A patch of protein surface that mixes nonpolar side chains with backbone polar groups poses a double problem: a binder has to cover the former without stranding the latter away from water and hydrogen-bond partners. The site on this acyl carrier protein from Pseudomonadota was such a patch, and the binder was a nanobody of 119 residues. All structures and outcomes here were computed, and none was measured experimentally.

Target sequence: MEFKKTIKPFILGNYLFTEDAGALADDASLIRGGVVDSTGILELVEFLETTYGIRVEAAEMIPGNFDSIDMISAFMARKMAACVA

Starting nanobody: QVQLQESGGGLVQAGGSLRLSCAASGFTFSKYIFGWYRQAPGKEREFVAAIAVGGPTEYADSVKGRFTISRDNAKNTVYLQMNSLKPEDTAVYYCAAINGASSDRIEYWGQGTQVTVSS

Modelled complex:
Amino acid sequence: MEFKKTIKPFILGNYLFTEDAGALADDASLIRGGVVDSTGILELVEFLETTYGIRVEAAEMIPGNFDSIDMISAFMARKMAACVA
Amino acid sequence: QVQLQESGGGLVQAGGSLRLSCAASGFTFSKYIFGWYRQAPGKEREFVAAIAVGGPTEYADSVKGRFTISRDNAKNTVYLQMNSLKPEDTAVYYCAAINGASSDRIEYWGQGTQVTVSS
């Protein structure tokens, strides 16, 4: 799974303003941890759509899909699998 | 106008390898997800492998560890390296261009190339 290698640096750089991979655990809550708010989720979604050529529907922008790096990576893997099925 | 042209199919013994190519023209190659699909006689077409814009890949469980998809945006070409081939891999292999930003995801299909794996 190659999504984390791009997603984690984007989140660290754009929301935490750091390059330190240790600043954020892959399973840490982005929403409850205050790393990303609702506007930040929209920016993250646009980044993912542009980078990977995969559309994210508004109904899919829920905490179960976006609340950690692990969840976002798994969601993108599922989106790709569904897109190509 | 739009063309996906597969090549590299053929007859190979079990355990052997083949490399399929899919040359694309008539559209903006770098904006598409590409997939390989296969269809054996009397069976439905099934997913084999895909590569997204940006490089992430997806594989059917039956081919994981044996097949590798790759893309070369400079050559407008997608590849499928098939190793450790089995008779069950015998099928016509199709390249497909997938617009992940559209609700009609698979927009273009190639004509297919035959792969036959003998025991």

Numbering runs sequentially along each chain, not by an antibody scheme. In the starting model, the binder's Tyr37, Phe47, Ala50 and Ile98 surrounded target Val84. Its second binding loop, CDR2, lay across target Phe3, Tyr52, Gly53 and Met80, while CDR3 reached target Arg55 and Cys83. Each trial was made from the running best and compared with it.

Trial 1, R105I in CDR3, was predicted to diminish binding. Binder Arg105 had rested against target Cys83. With the shorter, uncharged isoleucine, the nanobody could not be placed reliably, so there were no new contacts to explain the result. The starting design was kept.

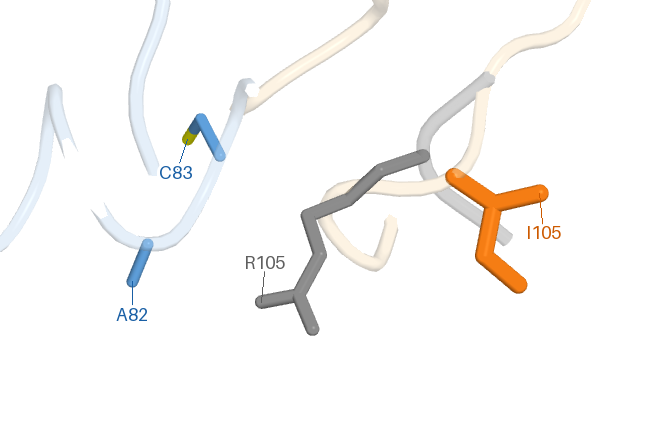
R105I near target Ala82 and Cys83, with the old side chain in gray, the new one in orange and target residues in blue. Only one of the repeated predictions is pictured each time, with dashes for its possible hydrogen bonds; the description keeps to bonds found in a majority of the models.

In trial 2, A52F in CDR2 improved the modelled interface. Binder Ala52 had touched only target Met80, whereas phenylalanine reached both Met80 and Val84. Binder Glu58 also met target Val84, as binder Tyr37 and Ile98 stopped packing against it. The ring probably covered nonpolar surface that a methyl group could not, and A52F was carried forward.

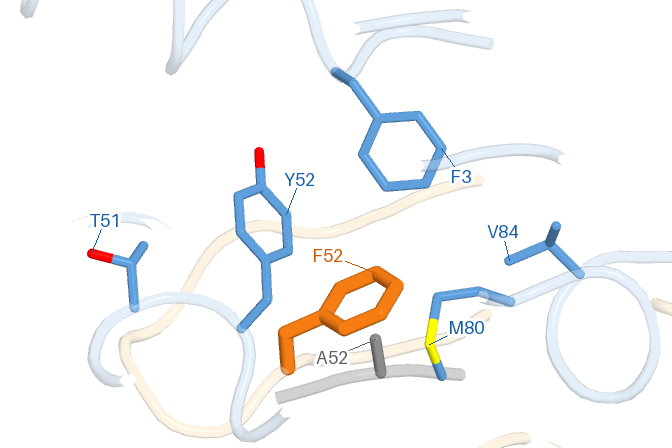
A52F with target Phe3, Tyr52, Met80 and Val84.

Trial 3 introduced G100L in CDR3, and predicted affinity decreased sharply. The backbone of binder Gly100 had been hydrogen-bonded to that of target Gly53 and Arg55, while the leucine variant had no dependable placement. Glycine may allow a loop shape that is harder for leucine to adopt. The mutation was dropped.

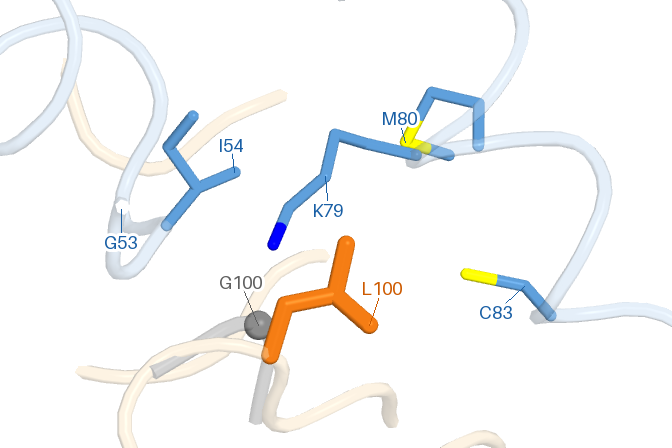
G100L with target Gly53, Ile54, Met80 and Cys83.

Trial 4 paired F52M with E58Y, both in CDR2, and the modelled interface deteriorated greatly. Binder Phe52 had covered target Met80 and Val84, with binder Glu58 also against that valine. No convincing complex emerged for the variant, and the loss could not be assigned to either mutation alone. Neither was kept.

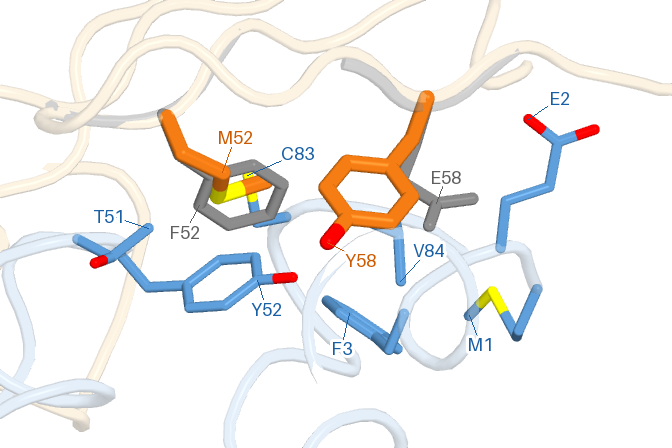
F52M and E58Y, laid onto the earlier design's pose, with target Glu2, Phe3, Tyr52 and Val84.

The CDR2 mutations G54S and P56I, in trial 5, were expected to reduce affinity substantially. Binder Gly54 had only grazed target Thr51, and serine instead leaned on target Tyr52. Isoleucine kept the proline's contact with that tyrosine and added target Phe3. Elsewhere, binder Val53 left target Gly53 and binder Glu58 left target Val84. Glycine and proline both have unusual backbone preferences, so either replacement might have distorted the loop. Both were discarded.

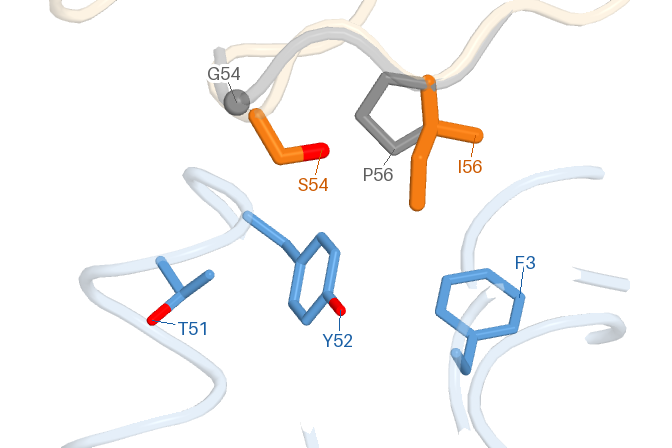
G54S and P56I with target Phe3, Thr51 and Tyr52, the old binder laid onto the new pose.

Trial 6, V53I in CDR2, left predicted affinity essentially unchanged. Isoleucine lay against target Tyr52 and Gly53 just as valine had, and its extra carbon found no new partner. The running best retained valine.

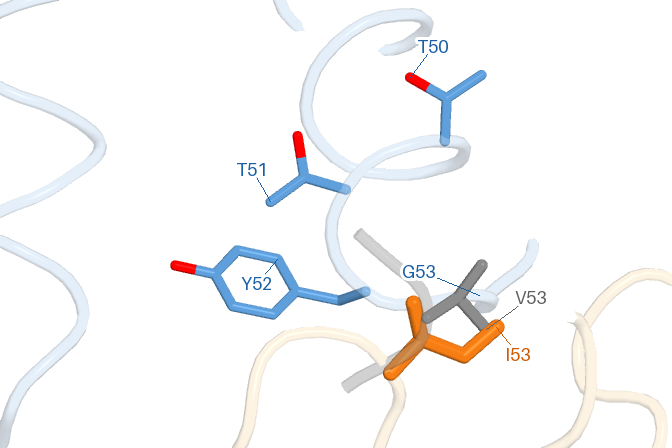
V53I with target Thr50, Thr51, Tyr52 and Gly53.

Trial 7, E58F in CDR2, was predicted to boost binding. Binder Glu58 had touched target Val84, whereas phenylalanine settled against target Met1, Met80 and Ala81. Binder Gly100 lost its backbone hydrogen bond to target Gly53, but in this pose the new packing of a ring among nonpolar side chains apparently outweighed that. E58F joined A52F in the running best.

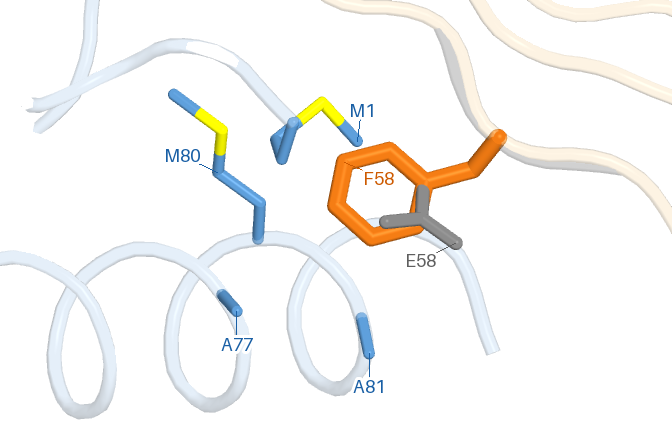
E58F with target Met1, Met80 and Ala81, the old binder laid onto the new pose.

Trial 8 combined K31R in CDR1 with A50W in CDR2, and predicted affinity increased. Neither lysine nor arginine at binder position 31 made lasting contact with the target. Binder Ala50 had reached only target Val84, but the broad tryptophan ring spanned Met80, Cys83 and Val84.

The nanobody also shifted on the target. Binder Tyr37 moved its hydrogen bond from the backbone of target Val84 to that of Cys83, binder Ile33 met target Met80, and binder Phe52 traded contacts with target Ile54 and Cys83 for Phe3. The contacts pointed toward tryptophan, though this trial alone did not separate the mutations. Both were carried forward.

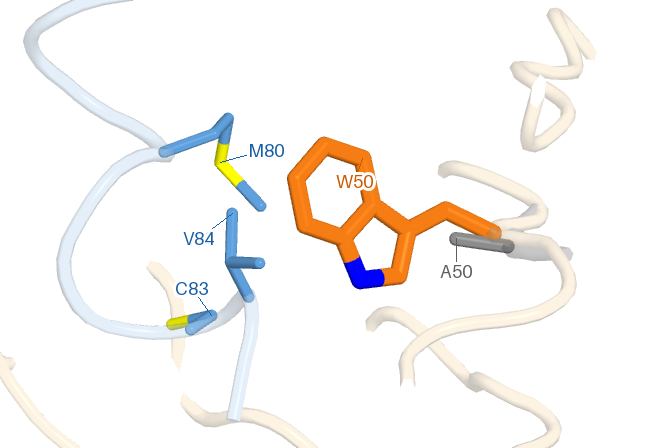
A50W with target Met80, Cys83 and Val84, the old binder laid onto the new pose.

With W50F and Y59K in CDR2, in trial 9, the modelled interface deteriorated. Phenylalanine still touched target Met80, Cys83 and Val84. Binder Tyr59 had made a backbone hydrogen bond to target Glu2, which lysine merely brushed. Binder Phe58 gained target Val84, but binder Ile33 and Ile98 lost target Met80 and Cys83, respectively. Looser packing, the missing hydrogen bond or both could have been responsible, and the pair was dropped.

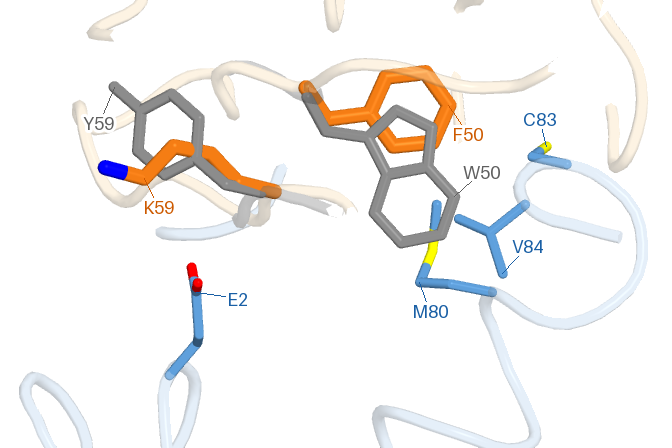
W50F and Y59K with target Glu2, Met80, Cys83 and Val84.

Trial 10 repeated G100L on the newer running best and was predicted to diminish binding severely. This time leucine could be placed: it kept the glycine's backbone hydrogen bond to target Arg55 and added packing against target Ile54, Met80 and Cys83. However, binder Ile33 lost target Met80, and binder Lys64, in the framework, no longer lay against target Glu2. The added bulk may have strained the loop or displaced its neighbours, and glycine stayed.

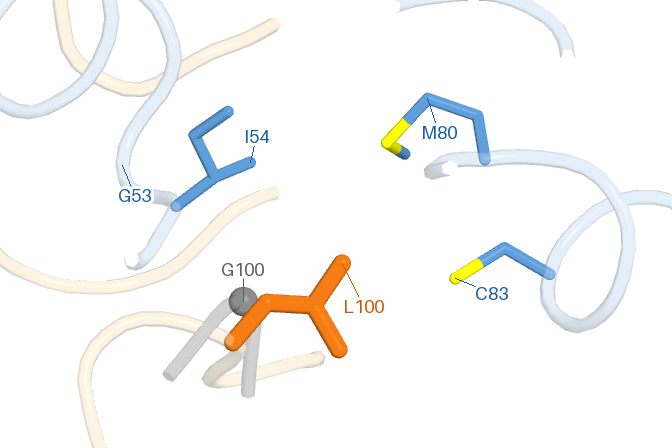
G100L beside target Gly53, Ile54, Met80 and Cys83.

In trial 11, the reversion W50A decreased predicted affinity. Alanine touched only target Val84, giving up Met80 and Cys83, and the pose shifted so that the contact changes at binder Ile33, Tyr37 and Phe52 in trial 8 were undone. Because binder Arg31 remained, this comparison isolated a contribution from the tryptophan, which was retained.

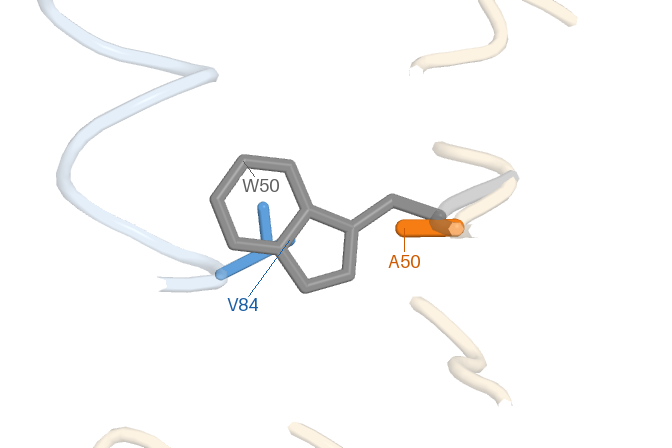
W50A with target Val84, the old binder laid onto the new pose.

Trial 12, W50Y, was expected to reduce affinity greatly. Of the tryptophan's partners, tyrosine kept only target Met80, whose backbone it also hydrogen-bonded. Binder Tyr37 swapped its bond to target Cys83 for packing on Val84, and binder Ile106 made a backbone bond to that cysteine. Binder Pro56 and Lys64 lost their packing on target Thr6 and Glu2, respectively. Satisfying a hydroxyl in this nonpolar spot may have pulled the interface out of alignment. The mutation was not kept.

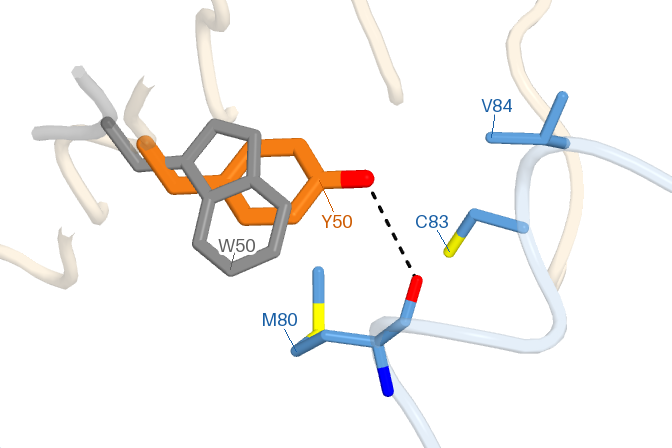
W50Y with target Met80, Cys83 and Val84.

After P56F in CDR2, in trial 13, the modelled interface deteriorated severely. Binder Pro56 had nestled among target Thr6, Thr51 and Tyr52, while the variant's position on the target was uncertain. Phenylalanine both added bulk and removed proline's backbone constraint, and either could have mattered. Proline remained.

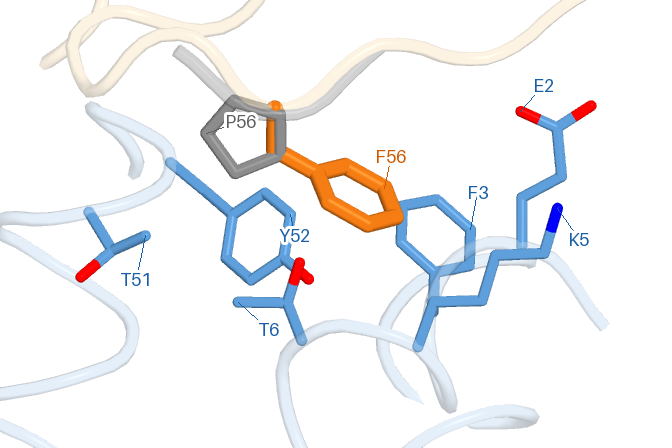
P56F, laid onto the earlier design's pose, with target Phe3, Thr6, Thr51 and Tyr52.

Trial 14 made F58D, and predicted affinity held about level. In the pose adopted since trial 8, binder Phe58 lay against target Glu2 and Phe3, and aspartate did the same. Binder Trp50 lost target Cys83 and Val84, while binder Tyr37 and Ile106 rearranged as in trial 12. Why a negative charge was tolerated beside target Glu2 was unclear, but the ring's earlier advantage may have belonged to the earlier pose. The running best kept phenylalanine.

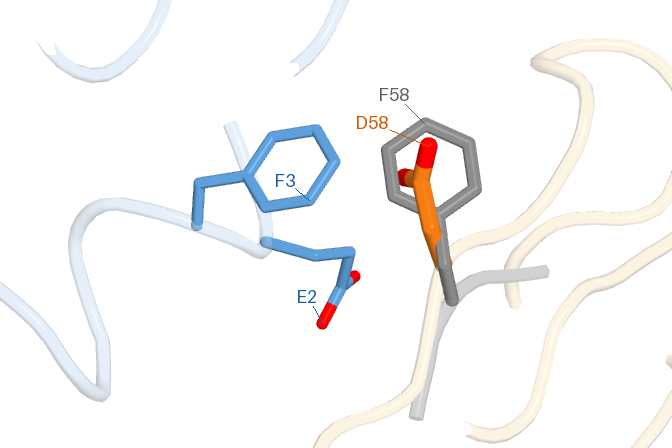
F58D with target Glu2 and Phe3.

W50T, in trial 15, was predicted to diminish binding by a wide margin. Threonine hydrogen-bonded to the backbone of target Cys83 but supplied none of the tryptophan's packing. Binder Ile33 also left target Met80, and binder Lys64 stopped packing against target Glu2. As with tyrosine, a polar bond seemed a poor exchange for nonpolar coverage, and the mutation was discarded.

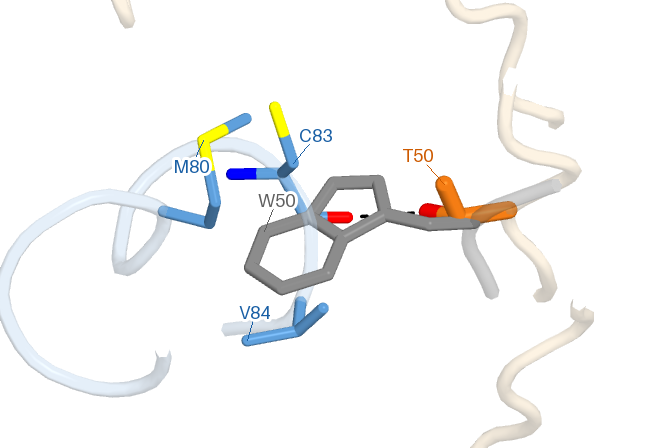
W50T with target Met80, Cys83 and Val84.

Trial 16 joined F52A in CDR2 with D104S in CDR3, and predicted affinity decreased steeply. Binder Phe52 had bridged target Phe3, Tyr52 and Met80, whereas binder Asp104 had scarcely reached target Ala82. The variant gave no trustworthy pose. Loss of the ring was the likelier cause given trial 2, although D104S was never tested alone. Neither was kept.

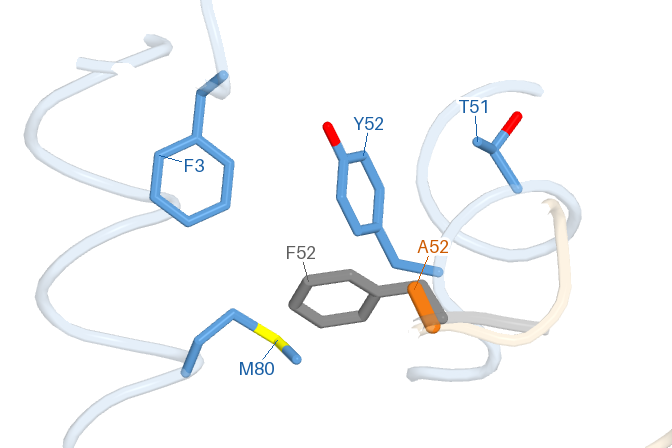
F52A with target Phe3, Thr51, Tyr52 and Met80.

In trial 17, V53Y was expected to reduce affinity sharply. Binder Val53 had sat against target Tyr52 and Gly53, and with tyrosine the complex was poorly defined. Since isoleucine had been tolerated earlier, this spot probably suited a compact aliphatic group better than a long ring with a polar tip. Valine stayed.

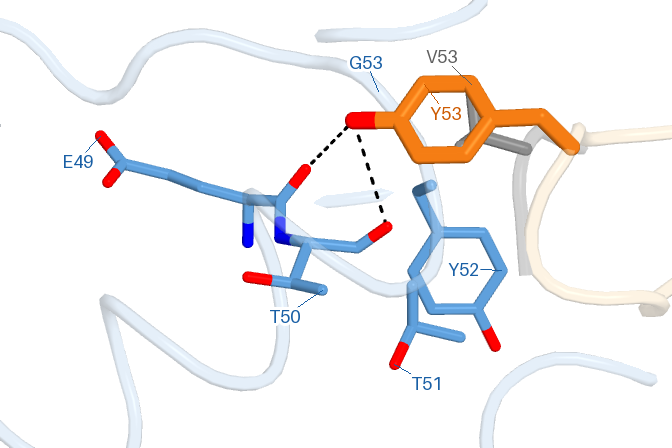
V53Y with target Glu49, Thr51, Tyr52 and Gly53.

Trial 18 placed I33M in CDR1, and the modelled interface deteriorated greatly. Binder Ile33 had pressed against target Met80, but the methionine variant could not be positioned with any certainty. Both side chains are nonpolar, so isoleucine's stiffer, branched shape may have mattered. The mutation was dropped.

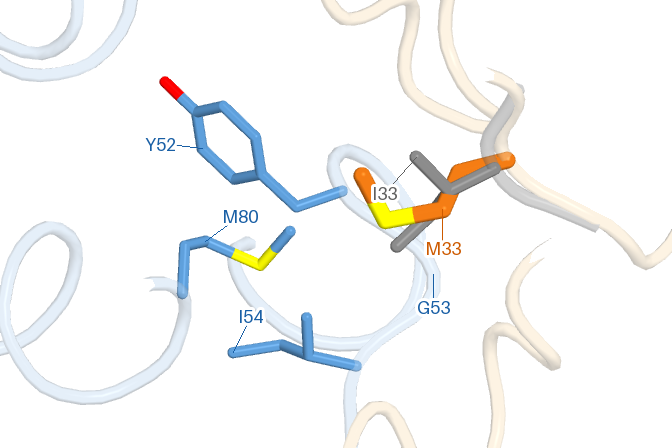
I33M, laid onto the earlier design's pose, with target Tyr52, Gly53, Ile54 and Met80.

The best design overall came from trial 8 and carried K31R, A50W, A52F and E58F. Its modelled interface was greatly improved over the start and was predicted with confidence.

Final nanobody: QVQLQESGGGLVQAGGSLRLSCAASGFTFSRYIFGWYRQAPGKEREFVAWIFVGGPTFYADSVKGRFTISRDNAKNTVYLQMNSLKPEDTAVYYCAAINGASSDRIEYWGQGTQVTVSS

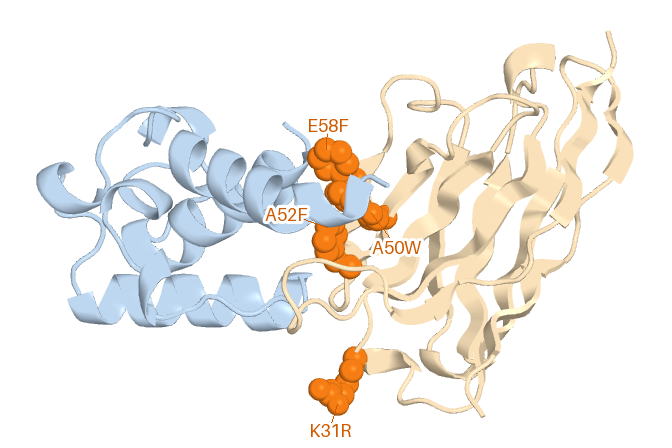
The whole final complex, with the target in pale blue, the binder in pale orange and side chains that differ from the start as orange spheres.

For this target, the predictions favored broad nonpolar coverage of its Met80, Cys83 and Val84. On the binder, that meant tryptophan at position 50 and phenylalanine at 52, the latter extending to target Phe3 and Tyr52, with Ile33 and Phe47 alongside. Around this core they favored compact binder residues: valine or isoleucine at 53, proline at 56 and glycine at 100. Position 58 accepted either phenylalanine or aspartate in the final pose, and Arg31 had no demonstrated role.

The modelled polar contacts relied mostly on backbone. Binder Tyr37 bonded to the main chain of target Cys83, and the binder's own backbone engaged target Thr51 through Gly54, target Glu2 through Tyr59, and target Arg55 through Gly100 and Ala101. Binder Lys64 added a salt bridge to target Glu2. The predictions disfavored small or hydroxyl-bearing side chains at binder position 50, the aromatic rings tried at 53 and 56, methionine at 33 and leucine at 100, even where such a replacement made new contacts of its own.